Binder substitutions against a Chryseobacterium lipoprotein

An oily side chain gains by leaving water, whereas a charged one pays for burial unless it finds a partner. A binder for this target, a lipoprotein from Chryseobacterium, must reconcile the two on a protein rich in both. All structures and outcomes here are computer predictions, not measurements.

Target sequence: MTRYFKIFLFLSQLFIMNSCSIGMYFYVKNTTSEDQKIILTLPSSGSSTSFYREEEGIYHKNITLLSSKASRVKDFKKAEDKIKLSGHPEGENKISVILPSHSLTQIDVASNRYTEVTGIEYVKNDEVVKLTQEQFINLSKFEKLSAIFEID

Starting sequence of the 85-residue helical minibinder: SEEEQEKEMVELFAMAMAILQSFGADEDKVEKSIKKLLKKLRKFAKKRGSKEGLKKIKEIFKKVKTEDYFEIMMKIMETMAEIMQ

The starting design has no reliably modelled binding position. Each variant is built on the running best and compared with it. Substitutions are always in the binder, and target residues are identified as such.

1. Q: Is the variant with lysine in place of Phe23, isoleucine in place of Leu41 and lysine in place of Arg48 a predicted upgrade or downgrade? A: An upgrade, and all three substitutions carry forward. The binder now settles into a defined position. Lys23, in a loop, grazes target Ser21, while Ile41 and Lys48 in helix 2 have no lasting partner. These sparse contacts do not explain the gain.

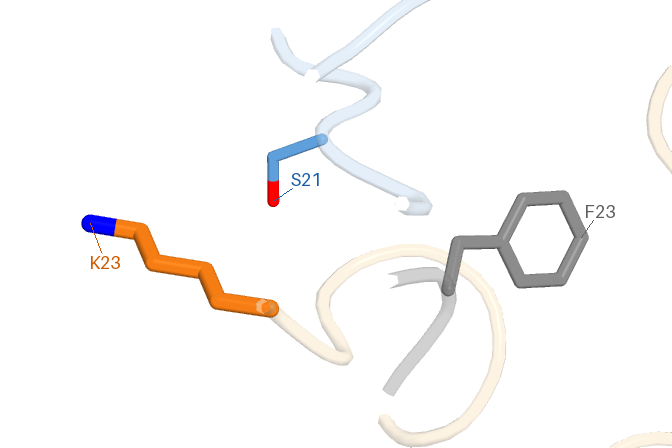
Lysine in place of Phe23 near target Ser21, with the old binder overlaid on the new pose; close-ups show old side chains gray, new ones orange and target residues blue. Each close-up shows one of several predicted models, with close polar atoms joined by dashes; the discussion ignores those that don't recur across predictions.

2. Q: How does predicted affinity change with leucine in place of Met9, methionine in place of Gln21 and glutamine in place of Glu67? A: It falls, and the binder's placement becomes uncertain. In helix 1, Met9 rests on target Phe5 and Gln21 brushes target Phe15, Ser19 and Ser21. Glu67 hydrogen-bonds to target Lys144 backbone to backbone, which glutamine could also do, so the cause is unclear.

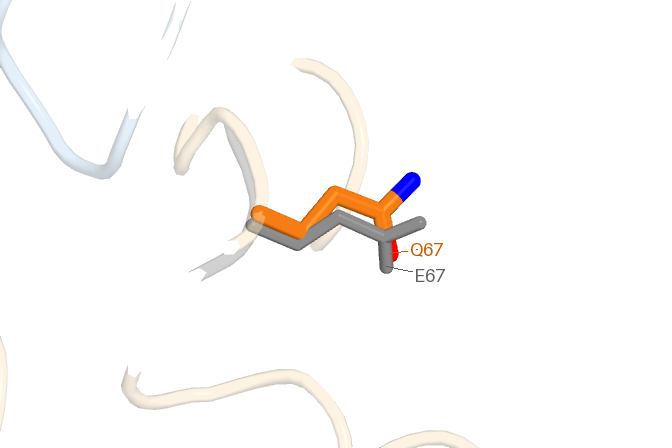
Glutamine in place of Glu67, with no target residue near enough to draw.

3. Q: Aspartate in place of Glu6, aspartate in place of Glu27 and arginine in place of Tyr69: good idea or bad for predicted binding? A: Bad; it drops sharply, with no dependable docking. Glu27 in helix 2 forms a salt bridge with target Lys77 and hydrogen-bonds to the backbone of target Leu145, and the shorter aspartate may not reach. Arginine also puts positive charge where Tyr69 lies against target Lys144 and Leu145.

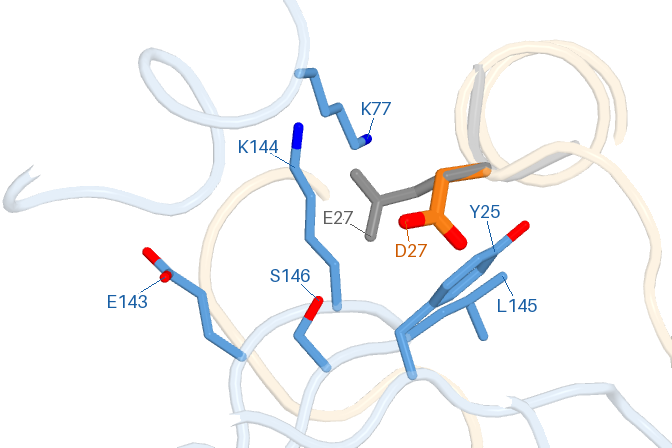
Aspartate in place of Glu27, overlaid on the earlier pose near target Lys77, Lys144 and Leu145.

4. Q: Do glutamine in place of Glu6, serine in place of Met17 and alanine in place of Tyr69 sacrifice predicted binding strength? A: Yes, heavily, and the model cannot place the binder reliably. Met17 covers target Phe15 and Ile16, and Tyr69, in helix 4, covers target Lys144 and Leu145. Much smaller side chains probably leave both patches exposed.

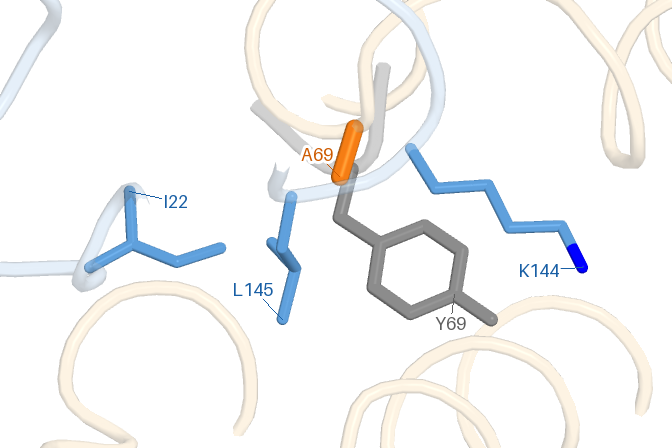
Alanine in place of Tyr69, with target Ile22, Lys144 and Leu145.

5. Q: Is the variant with isoleucine in place of Glu6, methionine in place of Val64 and tryptophan in place of Ala81 a predicted upgrade or downgrade? A: A downgrade, with no settled position. Glu6 leans on target Met1 and Phe5, while Val64 and Ala81 just reach target Lys144 and Leu9, respectively. Added greasiness evidently guarantees nothing, though no single cause stands out.

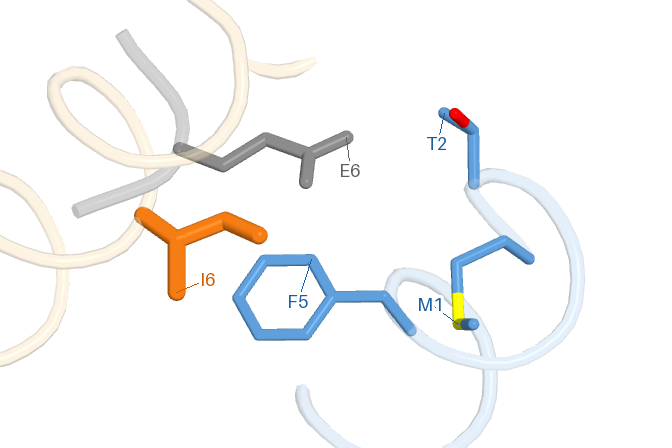
Isoleucine in place of Glu6, with target Met1, Thr2 and Phe5.

6. Q: What happens to predicted affinity with phenylalanine in place of Ser22, serine in place of Phe70 and tyrosine in place of Met77? A: It holds about steady, and the running best stays. Ser70 trades the ring's contact with target Cys20 and Arg113 for a hydrogen bond to that arginine. Tyr77 keeps target Ile16 and adds target Ser12 and Gln13. Phe22 has no regular partner, and Leu20 loses its backbone bond to target Ile22. Gains and losses may cancel.

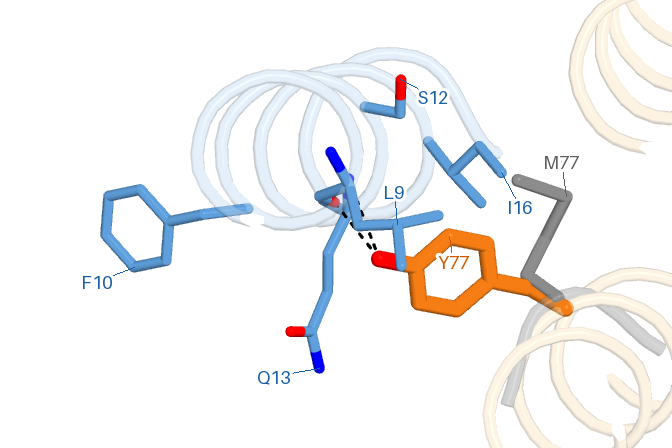
Tyrosine in place of Met77, with target Ser12, Gln13 and Ile16.

7. Q: Tyrosine in place of Leu20, arginine in place of Lys23 and aspartate in place of Met74: good idea or bad for predicted binding? A: Bad; it drops, and the docking turns doubtful. Leu20 sits on target Ile16 and makes backbone hydrogen bonds to target Ser21 and Ile22, which a larger ring might disturb. Aspartate also brings charge to where Met74 skims that oily isoleucine at target position 16.

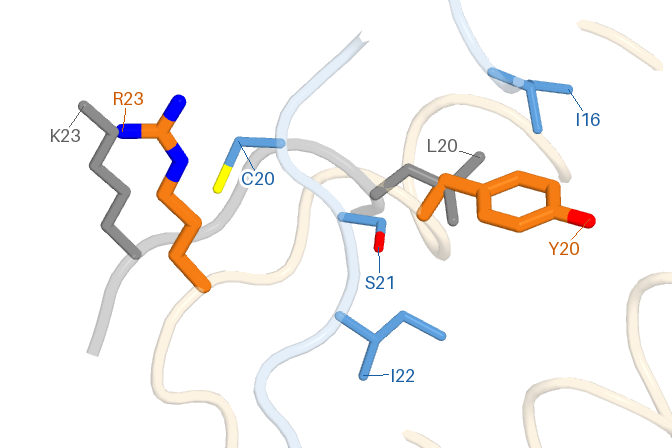
Tyrosine in place of Leu20 and arginine in place of Lys23, with target Ile16, Ser21 and Ile22.

8. Q: Do aspartate in place of Ser22, threonine in place of Val64 and methionine in place of Glu67 sacrifice predicted binding strength? A: Yes, and no clear binding position remains. Ser22 lightly meets target residues 21 to 23, Val64 grazes target Lys144, and Glu67 bonds to that lysine through the backbone. Such contacts say little about why.

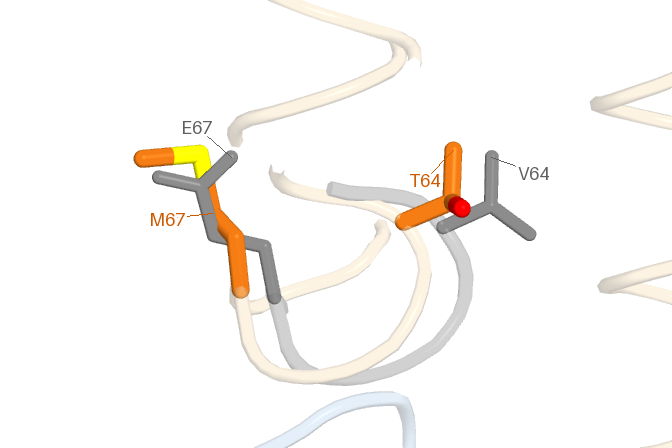
Methionine in place of Glu67 and threonine in place of Val64, with no target residue near enough to draw.

9. Q: Is the variant with phenylalanine in place of Met17, leucine in place of Val64 and isoleucine in place of Tyr69 a predicted upgrade or downgrade? A: A downgrade, with uncertain placement. The newcomers are all hydrophobic, so shape may be the issue. A rigid ring may fit target Phe15 and Ile16 less well than flexible methionine, and isoleucine may cover target Lys144 and Leu145 less well than tyrosine.

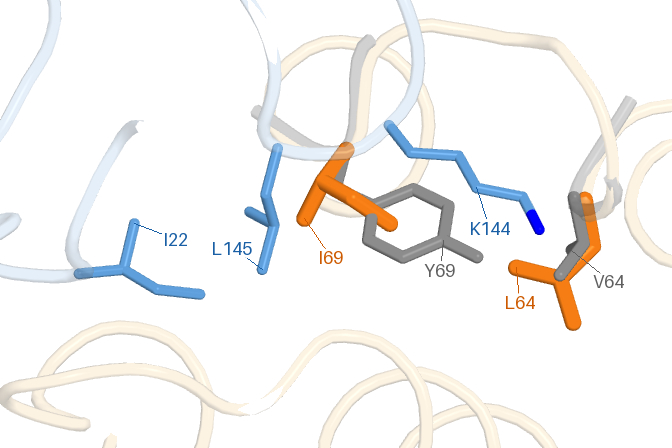
Isoleucine in place of Tyr69 and leucine in place of Val64, with target Ile22, Lys144 and Leu145.

10. Q: How does predicted affinity respond to leucine in place of Phe13, arginine in place of Lys65 and histidine in place of Phe70? A: It barely moves, and none is kept. Leu13 still meets target Leu9, and Arg65 still brushes target Lys144. His70 retains target Arg113, exchanging target Cys20 for Ile22 and Met24. Together with variant 6, this suggests that position 70 is tolerant in this arrangement.

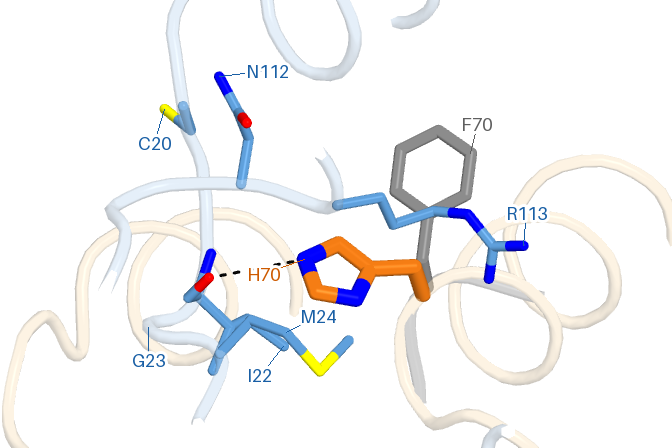
Histidine in place of Phe70, with target Cys20, Ile22, Met24 and Arg113.

11. Q: Asparagine in place of Ser50, valine in place of Glu71 and phenylalanine in place of Ala81: good idea or bad for predicted binding? A: Good; it rises, and this becomes the running best. None of the new side chains touches the target consistently, and position 81 even loses its faint contact with target Leu9. Glu27, however, gains a salt bridge to target Lys144, so the benefit may be indirect.

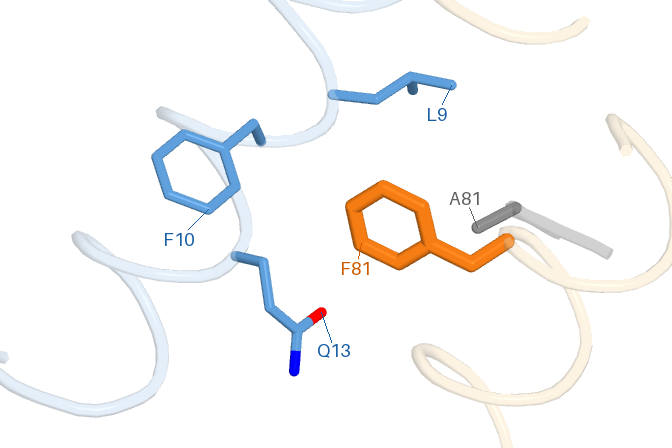
Phenylalanine in place of Ala81, with target Leu9, Phe10 and Gln13.

12. Q: Do aspartate in place of Glu27, leucine in place of Val30 and glutamine in place of Glu67 sacrifice predicted binding strength? A: Yes, a great deal, leaving no credible docking. Glu27 now bridges target Lys77 and Lys144, with Val30 against target Leu145. Both variants containing Asp27 fall steeply, suggesting that reach matters as well as charge, although Gln67 has also appeared in an earlier decline.

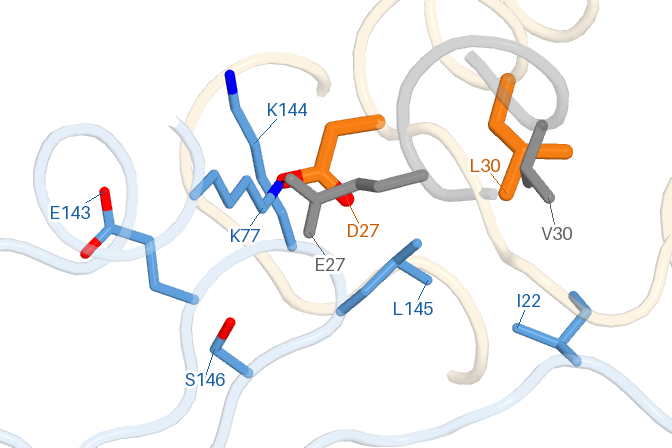
Aspartate in place of Glu27 and leucine in place of Val30, with target Lys77, Lys144 and Leu145.

13. Q: Is the variant with tyrosine in place of Leu20, histidine in place of Asp68 and valine in place of Met77 a predicted upgrade or downgrade? A: A large downgrade, and the binder's position is unresolved. Histidine cannot reproduce the salt bridge from Asp68 to target Arg113, and tyrosine may again disturb the backbone bond from Leu20 to target Ile22. Met77 has no persistent contact to lose here.

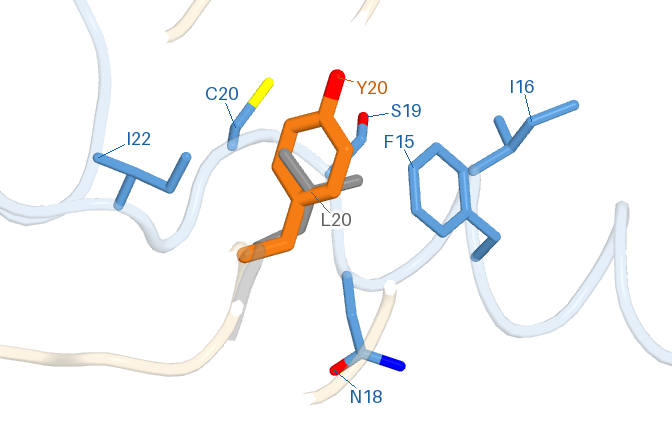
Tyrosine in place of Leu20, with target Phe15, Ile16 and Ile22.

14. Q: How does predicted affinity change with methionine in place of Ile19, isoleucine in place of Val64 and phenylalanine in place of Asp68? A: It rises greatly, and all three carry forward. Phe68, in a loop, gives up the salt bridge but lies against target Met24, Arg113 and Phe142, plausibly a good home for a ring. Met19 has no stable contact, and Ile64 still grazes target Lys144. The binder also shifts: Glu3 pairs with target Arg3, Glu3 and Lys7 meet target Tyr4, and Glu27 loses its bridge to target Lys144. No one substitution can take the credit.

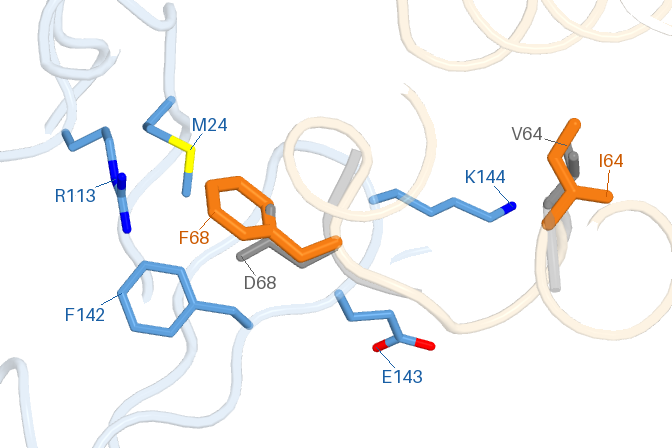
Phenylalanine in place of Asp68 and isoleucine in place of Val64, with target Met24, Arg113, Phe142 and Lys144.

15. Q: Tyrosine in place of Gln21, leucine in place of Ile64 and leucine in place of Met77: good idea or bad for predicted binding? A: Bad; it drops steeply. Tyr21 gains a hydrogen bond to the backbone of target Phe15, and Leu64 changes little. But Met77 now spans target Phe8, Ser12, Phe15 and Ile16, and leucine misses both rings. Phe13 and Met17 also lose target Leu11. The lost hydrophobic contact probably outweighs the new bond.

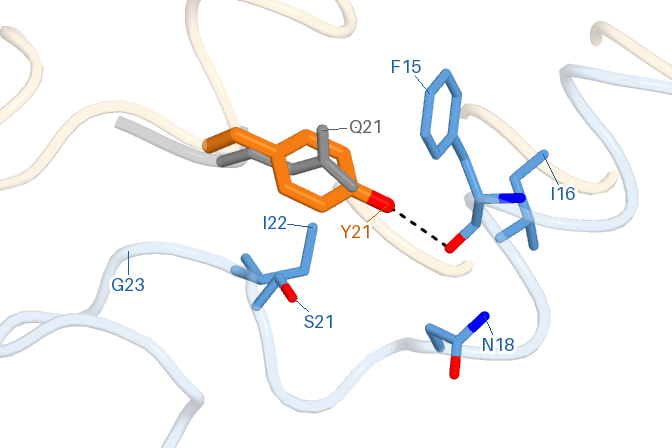
Tyrosine in place of Gln21, with target Phe15, Ser21 and Ile22.

16. Q: Do tyrosine in place of Lys23, tyrosine in place of Met77 and leucine in place of Phe81 sacrifice predicted binding strength? A: Yes. Tyr23 adds target Ala110 to its neighbours, but Tyr77 misses target Phe15, and Leu81 swaps target Leu9 for Phe8. Phe13 and Met17 lose target Leu11 and Leu14, respectively. Tyr77 appeared tolerable in variant 6, so either the shifted interface is more demanding or the other substitutions are responsible.

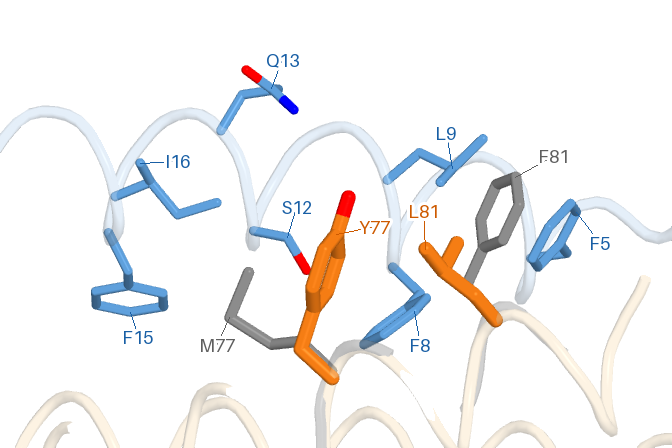
Tyrosine in place of Met77 and leucine in place of Phe81, with target Phe5, Phe8, Leu9 and Phe15.

17. Q: Is the variant with glutamine in place of Asp28, histidine in place of Phe68 and tryptophan in place of Tyr69 a predicted upgrade or downgrade? A: A severe downgrade, without a trustworthy docking. Glutamine lacks the charge that pairs Asp28 with target Lys77. More polar histidine may suit target Met24 and Phe142 poorly, and tryptophan could crowd target Lys144 and Leu145.

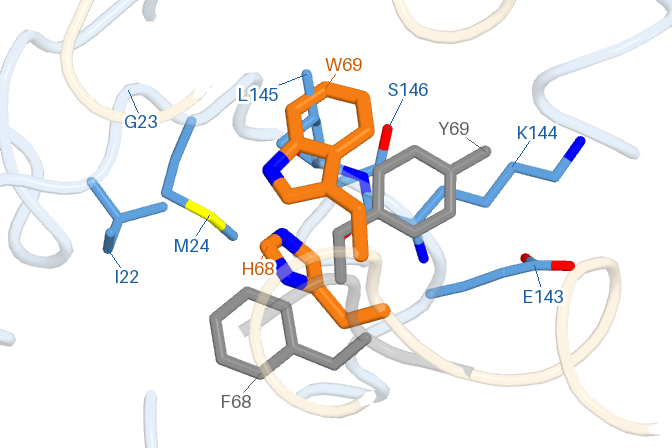
Histidine in place of Phe68 and tryptophan in place of Tyr69, overlaid on the earlier pose near target Met24, Lys144 and Leu145.

18. Q: What happens to predicted affinity with tyrosine in place of Phe13, isoleucine in place of Asp28 and alanine in place of Phe81? A: It plunges, and placement is unreliable. The bridge from Asp28 to target Lys77 is again removed. Alanine is too small to cover target Phe5 and Leu9 as Phe81 does, and tyrosine adds a hydroxyl near oily target Phe8 and Leu11. Any of these could contribute.

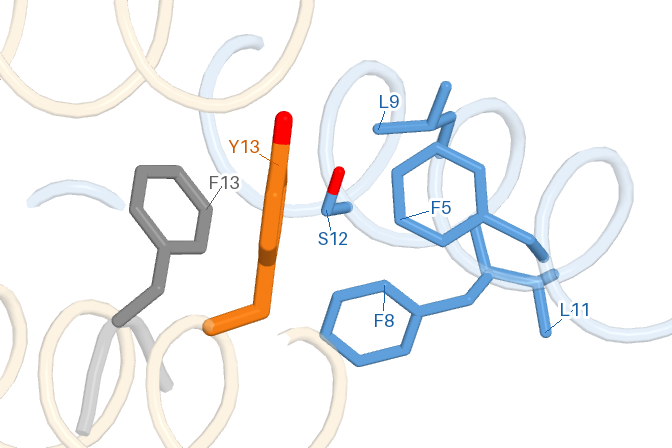
Tyrosine in place of Phe13, with target Phe8, Leu9 and Leu11.

19. Q: Glutamine in place of Ser22, asparagine in place of Phe68 and leucine in place of Tyr69: good idea or bad for predicted binding? A: Bad; it drops, although Asp28 gains a salt bridge to target Lys144. Gln22 still brushes target Gly23, and Leu69 preserves the tyrosine's contacts, including its backbone bond to target Lys144. Asn68 only skims target Met24, Phe142 and Lys144 and leaves target Arg113, making the missing ring the likeliest cause.

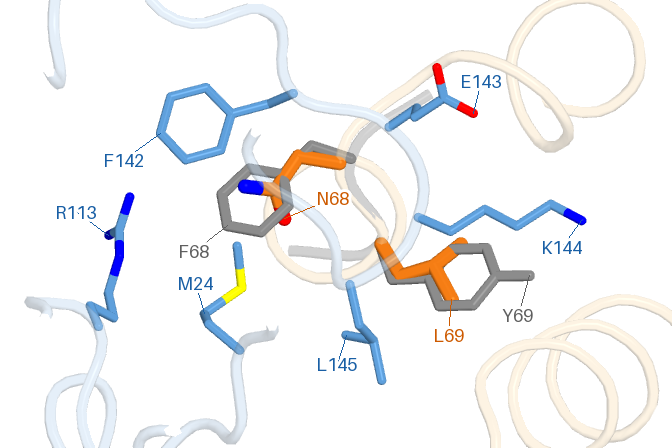
Asparagine in place of Phe68 and leucine in place of Tyr69, with target Met24, Arg113, Phe142 and Leu145.

The best design overall is variant 14, which combines the substitutions of variants 1, 11 and 14. It has a confidently modelled interface and is predicted to bind far better than the start.

Final sequence: SEEEQEKEMVELFAMAMAMLQSKGADEDKVEKSIKKLLKKIRKFAKKKGNKEGLKKIKEIFKKIKTEFYFVIMMKIMETMFEIMQ

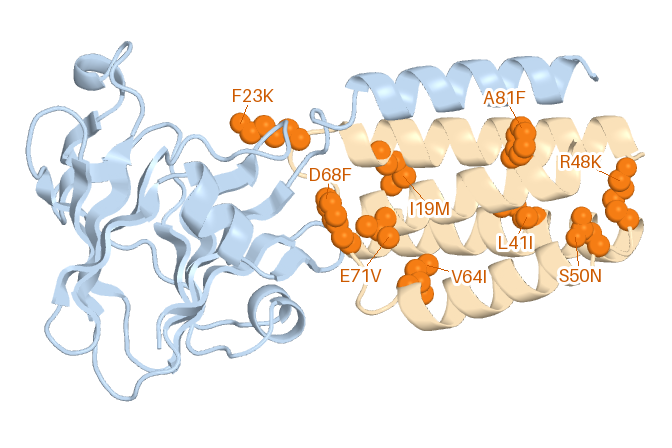
The final complex, with the target pale blue, the binder pale orange and side chains that differ from the start as orange spheres.

What does this target want? Since substitutions always came in threes, preferences at single positions are inferences. The predictions favor broad hydrophobic cover of the target's helix from Phe5 to Ile16, supplied by binder Phe13, Met17, Leu20, Met77 and Phe81, with help from Phe70 and methionines 73, 74, 80 and 84. They also favor phenylalanine at binder position 68, against target Met24, Arg113 and Phe142. It is flanked by Glu67 and Tyr69, whose backbones hydrogen-bond to target Lys144.

Acidic binder residues answer the target's positive charges: Glu27 and Asp28 pair with target Lys77, Glu31 with target Lys144, and Glu3 with target Arg3.

The predictions argue against shortening Glu27, removing the charge of Asp28, putting histidine or asparagine at 68, enlarging Leu20 to tyrosine, or replacing Tyr69. They also disfavor trading the hydrophobic contacts of Met77 and Phe81 for new ones elsewhere.